Target, a DUF6973 domain-containing protein from Streptomyces: MWHEAVACAKYFYVCLDVAADSVWAAKQAKKTYSNSNKQNAYRHRIWQAIMTWHFGSKIAKAFGDAHEKKHKKSKKKSQREDSRVDFINNKVGRSIGSKITAWTMWGAKDAACKRCKKALKNGKLAMRR

Starting minibinder: QLDLDASDDELQFAVDTVKNFIIAVANGEAFDDDEFEVDLSGVTEEELDEIIREELRAVLEDE

A model of the two together, with the target as the first chain:
């Protein structure tokens, strides 16, 4: 019963790769920004960029939308605004990721980080108010 | 593939990502075509959180 609830073997391996990308994005964002709003924006962008390069936009969007929908129904306005900002940053991240042509995971991660950092400097990343 | 020195908040981001995806698939919300089906009958969100966390811990400890 519990094994079936965790998903089929196919979905399990995809979820493990997604988990690894997610830990990487969180860790990398912490290394790059101390400001919580910039860190959150950057994390979501590089996360969605690497997942798009890794799995394609359809899968990256499914994970991103599922992650952010939890807070859409929050009774707190601040949490609803956070969700909306995260949706915007995820979409920009997917756009960046779709243009990465690297051959290796390391190269793709490097490109995701550089391009998302440039986008933040240019004010293209949405941030919490 | 998981980073061995992930902090609790980094791990929780990964757990939330996987958990919310599984819930969305089970609710028919993950894809327009609904190509994936997952049955979560009788499983609470808290139970799913722990299942995913234990599976990720097991992967980390296989080193």
């Amino acid at each position: 019963m519990w094994h079936e609830a965790v998903a089929c073997a196919k979905y399990f391996y995809v979820c493990l790769d997604v988990a690894a990308d997610s830990v990487w994005a969180a860790k990398q964002a912490k290394k790059t920004y101390s400001n919580s709003n910039k860190q959150n924006a950057y994390r979501h962008r590089i996360w969605q960029a690497i997942m798009t390069w890794h799995f394609g936009s359809k899968i990256a969007k499914a994970f991103g939308d599922a992650h952010e929908k939890k807070h859409k129904k929050s009774k707190k306005k601040s949490q609803r605004e956070d969700s909306r900002v995260d949706f915007i940053n995820n979409k920009v991240g997917r756009s960046i990721g779709s243009k990465i042509t690297a051959w290796t995971m390391w190269g793709a991660k490097d490109a995701a980080c550089k391009r998302c950092k440039k986008a933040l400097k240019n004010g293209k990343l949405a941030m919490r108010r | 593939q998981l980073d061995l020195d992930a902090s609790d908040d980094e791990l929780q981001f990964a757990v939330d990502t996987v958990k919310n995806f599984i819930i969305a698939v089970a609710n028919g919300e993950a894809f327009d075509d609904d190509e994936f089906e997952v049955d979560l009958s009788g499983v609470t969100e808290e139970e799913l959180d722990e299942i995913i966390r234990e599976e990720l811990r097991a992967v980390l400890e296989d080193e």

All structures and binding effects here were model predictions, and experiments might show otherwise.

## Candidate 1

The first swaps were L2I/F13Y. Binder loop residue L2 lay against target A19 and A20, and F13, in the first helix, sat among target S22, A26, R43, W47 and H67. On this prediction, the pair would make binding much weaker. No reliable pose emerged. The tyrosine hydroxyl or isoleucine's branching may have fitted poorly, and the starting design remained the incumbent.

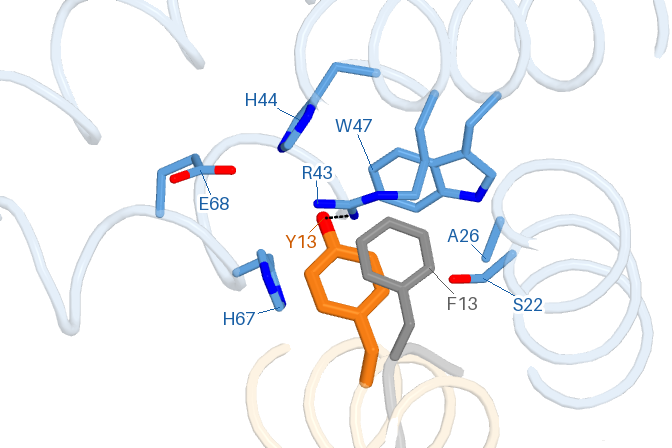
F13Y near target S22, W47 and H67, with the old side chain gray, the new one orange and target residues blue. Only one of the repeated predictions is pictured each time, with dashes for its possible hydrogen bonds; a bond that most other predictions lack is treated as absent in the text.

## Candidate 2

In D5E/E10D/E47R, loop residue D5 had hydrogen-bonded to target K27 through backbone, first-helix E10 had formed salt bridges with target K27 and K30, and E47 had no steady contact. Predicted binding moved downward. The hydrogen bond vanished and D10 bridged only to K30, suggesting that aspartate was too short to serve both lysines.

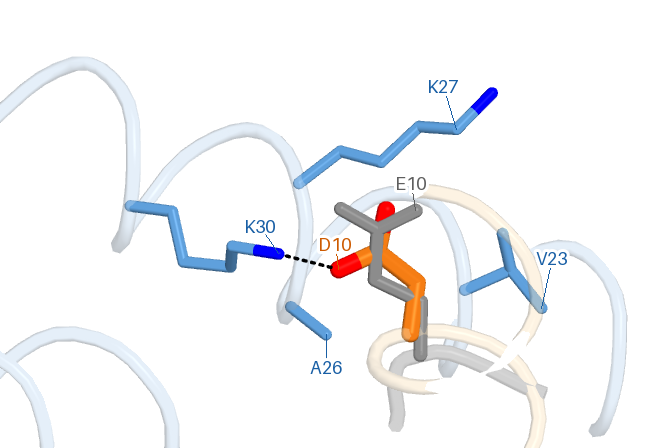
E10D beside target A26, K27 and K30.

## Candidate 3

E10D/A14S/F21P altered three first-helix residues: the lysine-bridging E10, A14 against target A19, and F21 against target C15 and F63. The computed effect was highly unfavorable for binding. No dependable pose remained. Proline, lacking an amide hydrogen, may have disrupted the helix, though it was not tested alone.

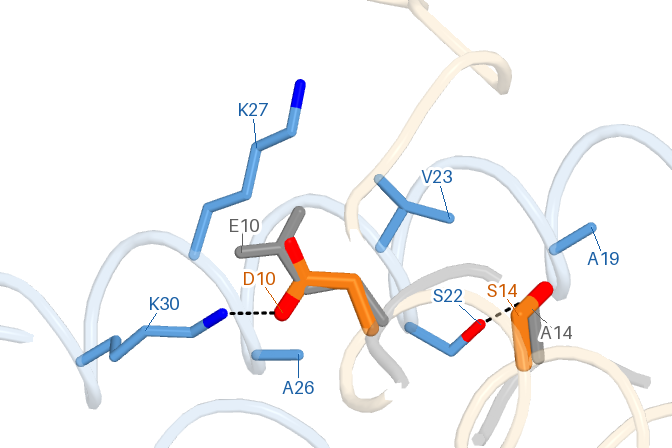
E10D/A14S with target A19, K27 and K30.

## Candidate 4

F13W/T17I/I22M changed F13 in its pocket, T17 against target W47 and F63, and I22, which grazed target V6. In this variant, predicted recognition of the target was better, and it became the incumbent.

W13 kept the phenylalanine's contacts, reached target H44 and hydrogen-bonded to the backbone of target S22. I17 packed against target W47 and H67, while M22 had no steady partner. The larger indole, with its NH donor, and the nonpolar isoleucine plausibly suited this aromatic patch.

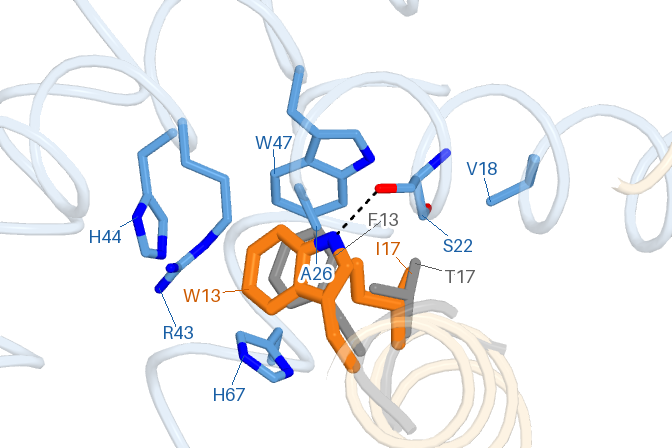
F13W/T17I among target S22, H44, W47 and H67.

## Candidate 5

D3K/F36Y/E37K involved three loop residues: D3 had been paired with target K27, F36 rested on target Y11, and E37 skimmed the surface. The model showed essentially no difference in complex formation, and the incumbent stayed. K3 lost contact, Y36 kept target Y11, and K37 remained peripheral. The D3 salt bridge therefore seemed dispensable.

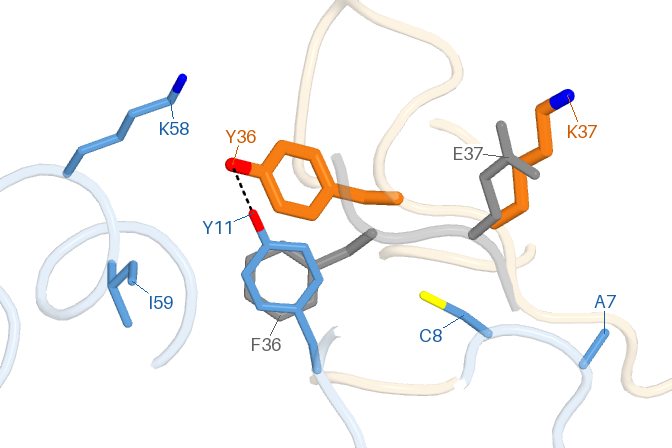
F36Y/E37K near target A7, C8 and Y11.

## Candidate 6

E10D/I17V shortened both the glutamate between the target lysines and the isoleucine on target W47 and H67. The pair probably left the binder holding less tightly, according to the model. V17 kept both partners, but D10 lost target K27, and binder D9 lost its bridge to target K30. Reduced reach at position 10 again seemed a likely cause.

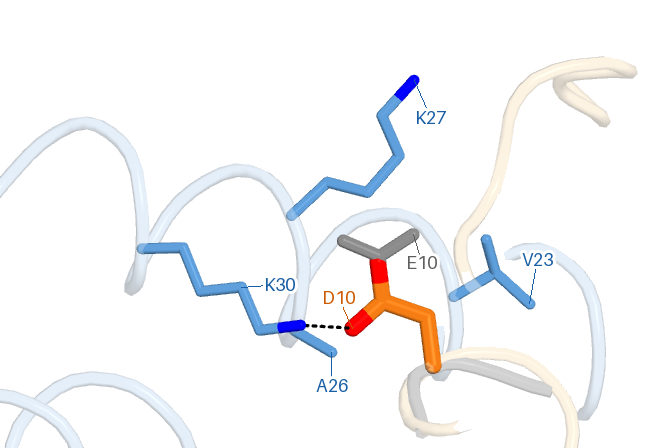
E10D facing target K27 and K30.

## Candidate 7

D9Q/A14N/N20L replaced first-helix residues that met target K30, A19 and K70, respectively. On this prediction, binding would be far weaker. The model found no convincing pose, so contacts could not distinguish among a lost charge, crowding at position 14 and a misplaced leucine.

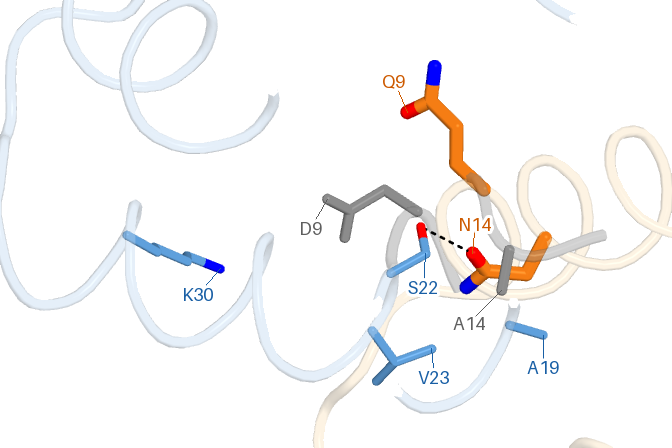
D9Q/A14N near target A19, V23 and K30.

## Candidate 8

In V18I/E63Q, first-helix V18 had touched target C15 and A19, while terminal E63 had no steady partner. The predicted direction of binding was upward, making this the incumbent. I18 touched only target A19, Q63 stayed free, and binder I52 gained contact with target W2. Subtle repacking may have helped, but the contacts offered no clear explanation.

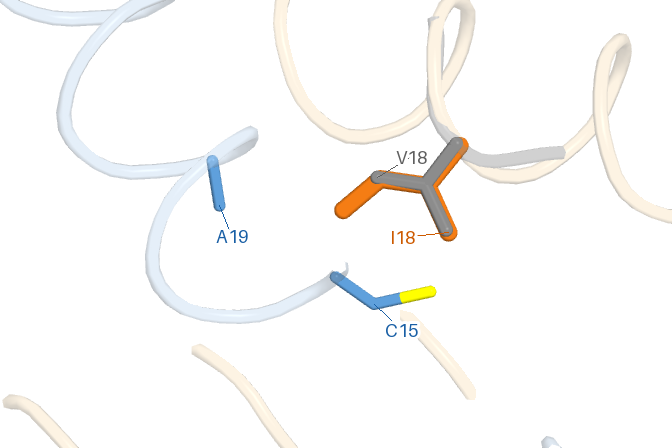
V18I beside target C15 and A19.

## Candidate 9

F21L/L40K/E55L changed F21 on target A62 and F63, loop residue L40 on target V6, and second-helix E55 on target M1 and W2. The modelled effect on binding was strongly unfavorable. L21 kept its partners and added target A66, but K40 lost contact, L55 moved to target F12, and binder I52 left target W2. Loosened packing around the target's N-terminus may have contributed.

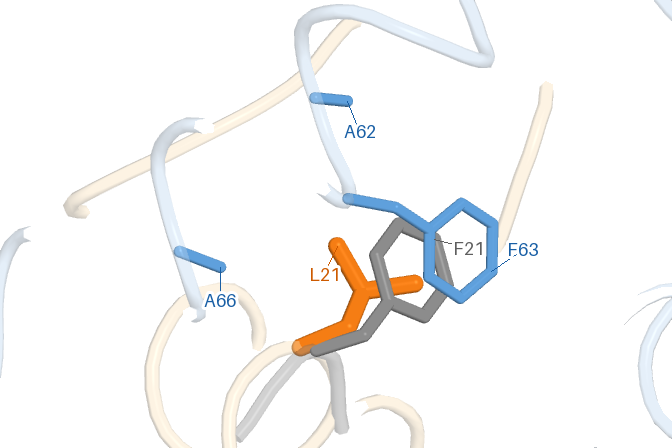
F21L against target A62, F63 and A66.

## Candidate 10

E10D/F21L/E29D revisited the lysine-bridging E10 and aromatic F21, and shortened loop residue E29, then paired with target K69. Predicted recognition was poorer in this variant. L21 still packed, but D29 lost its partner, D10 bridged only to target K30, and binder D5 and D9 lost their lysine contacts. The shorter acids apparently supported a thinner polar network.

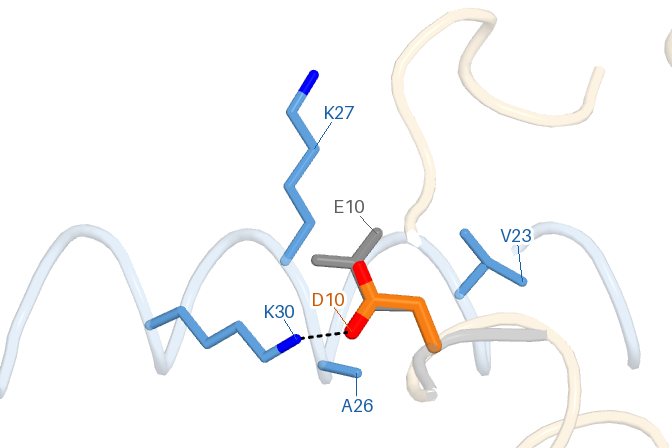
E10D alongside target A26, K27 and K30.

## Candidate 11

In A6D/F21V/V38Y, loop residues A6 and V38 had only brushed the target, whereas F21 lay on target A62 and F63. The computed consequence for complex formation was a large loss. V21 touched target F63 and A66, Y38 stayed marginal, and D6 made no steady contact. Binder D3, D5 and S7 all lost their lysine contacts, suggesting a disturbed N-terminal loop, and valine may also have replaced the ring poorly.

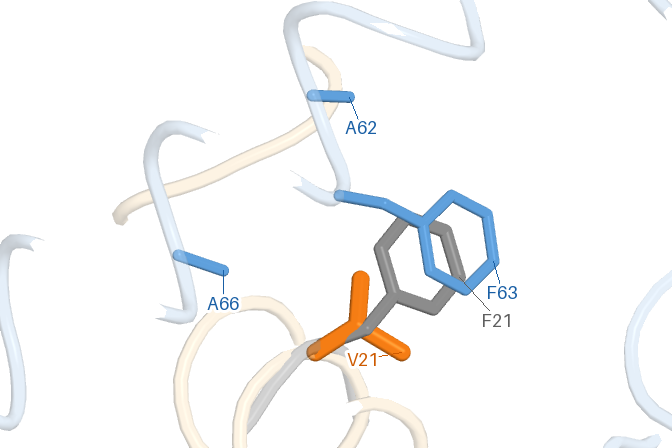
V21 in place of F21 near target A62, F63 and A66.

## Candidate 12

F31M/E35D/V59I changed loop residues F31, on target K58, I59 and A62, and E35, on target Y11, plus second-helix V59, which grazed target L16. The model suggested about equally tight binding, and the incumbent stood. M31 retained only A62 and D35 left Y11, while I59 packed against L16. Either these changes offset each other or the contacts mattered little.

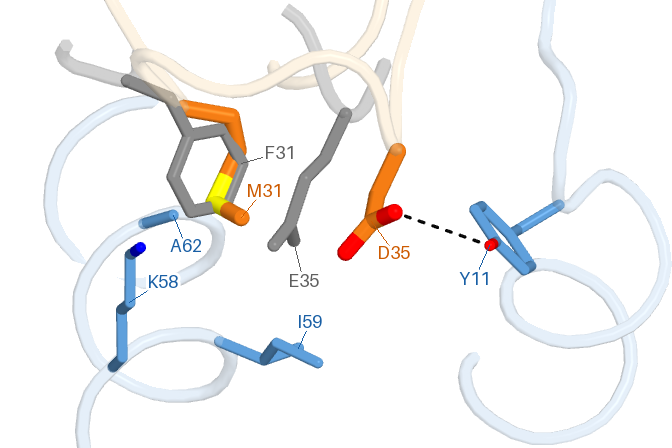
F31M/E35D near target Y11, K58, I59 and A62.

## Candidate 13

In A6L/S7A/E55L, A6 had skimmed target V23 and K27, loop residue S7 had hydrogen-bonded to target K30, and E55 lay on target M1 and W2. On this prediction, the swaps would weaken binding. L6 packed against target V23 and L55 against target F12 and L16, but the hydrogen bond and binder I52's contact with W2 disappeared. The new nonpolar packing apparently could not compensate.

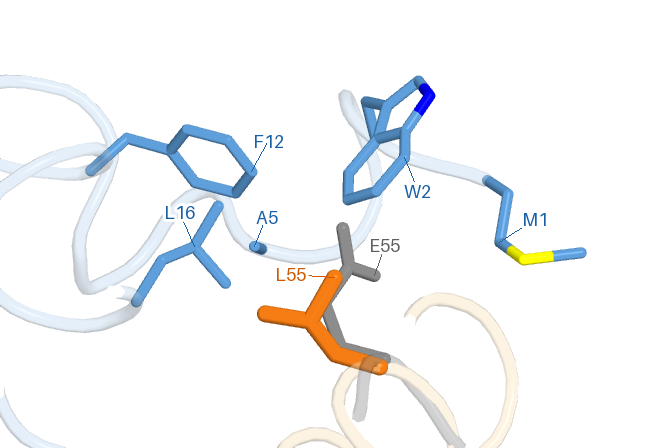
E55L among target M1, W2, F12 and L16.

## Candidate 14

A14I/M22R replaced A14, against target A19, and M22, by then touching target W2 and C8. Predicted binding went sharply downward. The pose shifted, I14 reached target V23, R22 lost contact, and binder L2, D3 and E10 each lost a packing partner. Isoleucine may have wedged the helices apart, or arginine may have suited the nonpolar site poorly.

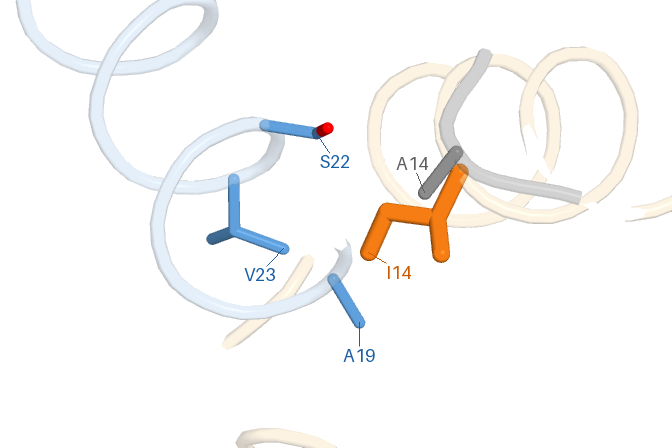
A14I opposite target A19, S22 and V23.

## Candidate 15

A6S/E37D/E55K altered two marginal loop residues and the glutamate on target M1 and W2. The computed effect was unfavorable for binding. S6 and D37 stayed marginal, while K55 touched target W2 and F12. As with leucine at position 55, binder I52 lost W2, hinting that the glutamate helped preserve this local arrangement.

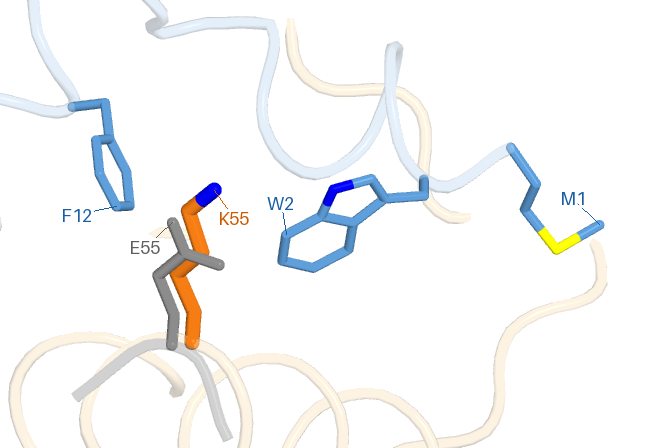
E55K near target M1, W2 and F12.

## Candidate 16

W13F/I17T/I18V restored three starting residues where the incumbent held the target's aromatic patch and A19. Modelled recognition of the target was poorer. F13 lacked the hydrogen bond to target S22 and contact with target H44, T17 kept only target W47, and V18 returned to target C15. This supported the three larger residues as a group, without isolating any one.

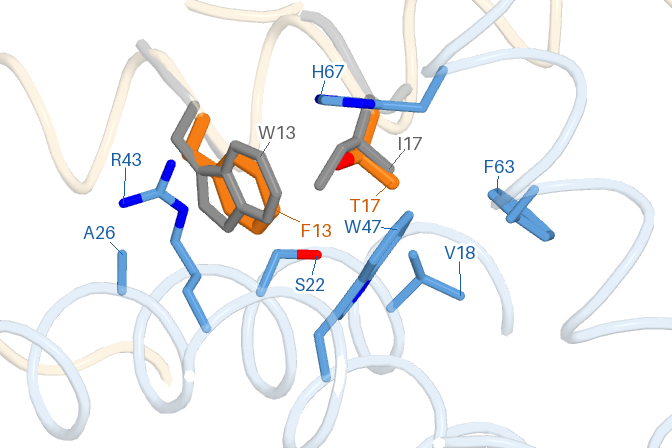
W13F/I17T among target S22, W47 and H67.

## Candidate 17

F31R/L40Y replaced loop residues resting on target K58, I59 and A62 and on target V6, respectively. The prediction for complex formation was a large loss. The pose shifted, R31 had no steady partner, Y40 only brushed distant residues, and binder D33 lost its bridge to target K58. Repulsion between R31 and that lysine was one possible cause, and the bulk of Y40 another.

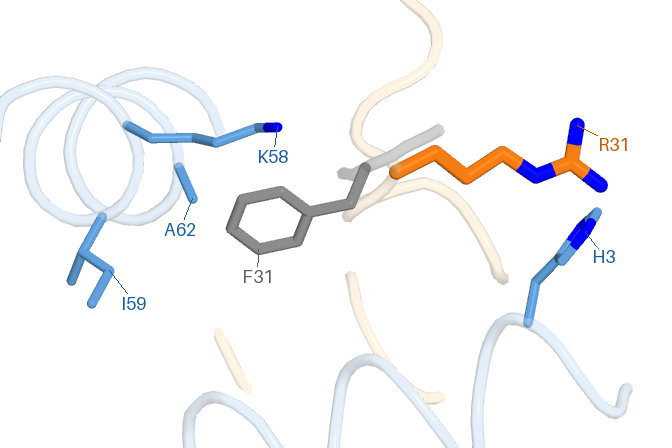
F31R near target K58, I59 and A62.

## Candidate 18

In N20D/D32T/E35L, N20 had lightly touched target A66, H67 and K70, loop residue D32 had no steady partner, and E35 lay on target Y11. The swaps probably left the binder holding more tightly, by the model's estimate, and this became the incumbent.

D20 packed against target A66 and H67, hydrogen-bonded to H67 and formed a salt bridge with K70. T32 met target I59, and L35 made a backbone hydrogen bond with target Y11, although binder F31 lost packing. The carboxylate plausibly complemented this basic site, but the loop swaps may have shared the credit.

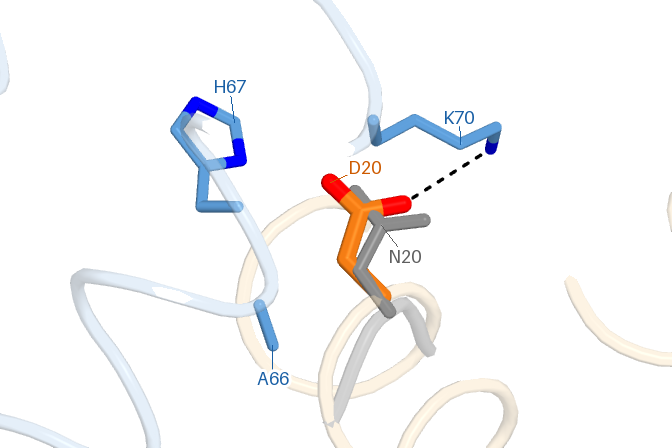
N20D beside target A66, H67 and K70.

## What the predictions favored

Candidate 18 was the best overall, with predicted binding far stronger than at the start. It carried F13W/T17I/V18I/N20D/I22M/D32T/E35L/E63Q.

Final sequence: QLDLDASDDELQWAVDIIKDFMIAVANGEAFTDDLFEVDLSGVTEEELDEIIREELRAVLEDQ

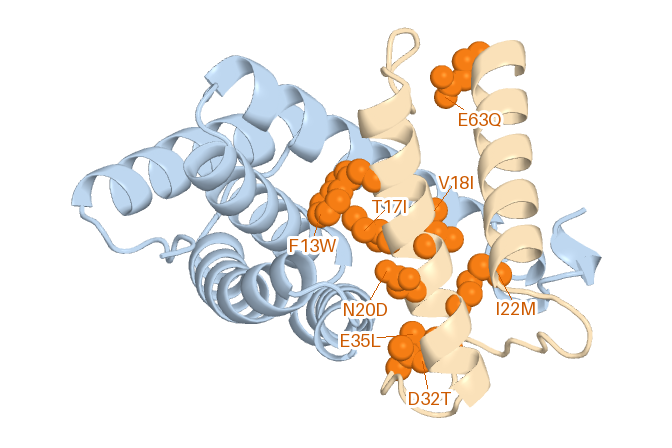
The final complex, with the target pale blue, the binder pale orange and side chains changed from the start as orange spheres.

The binder's first helix carried the core of the interface. The predictions favored tryptophan at 13 and isoleucine at 17 against target W47 and H67, small alanine at 14 and isoleucine at 18 against target A19, and phenylalanine at 21 on target F63. Acids suited the flanking target lysines: long glutamate at 10 for K27 and K30, aspartate at 9 for K30, and aspartate at 20 for K70. Further out, the best design kept S7, L40 and E55, while positions 3, 36 and 59 tolerated the changes tried.

Candidates fared worse when they shortened E10, enlarged A14, removed the ring at 21, replaced E55, or put positive charges at 22, 31 or 40. Because every swap came with others, these were patterns in the predictions, and no single residue's effect was established.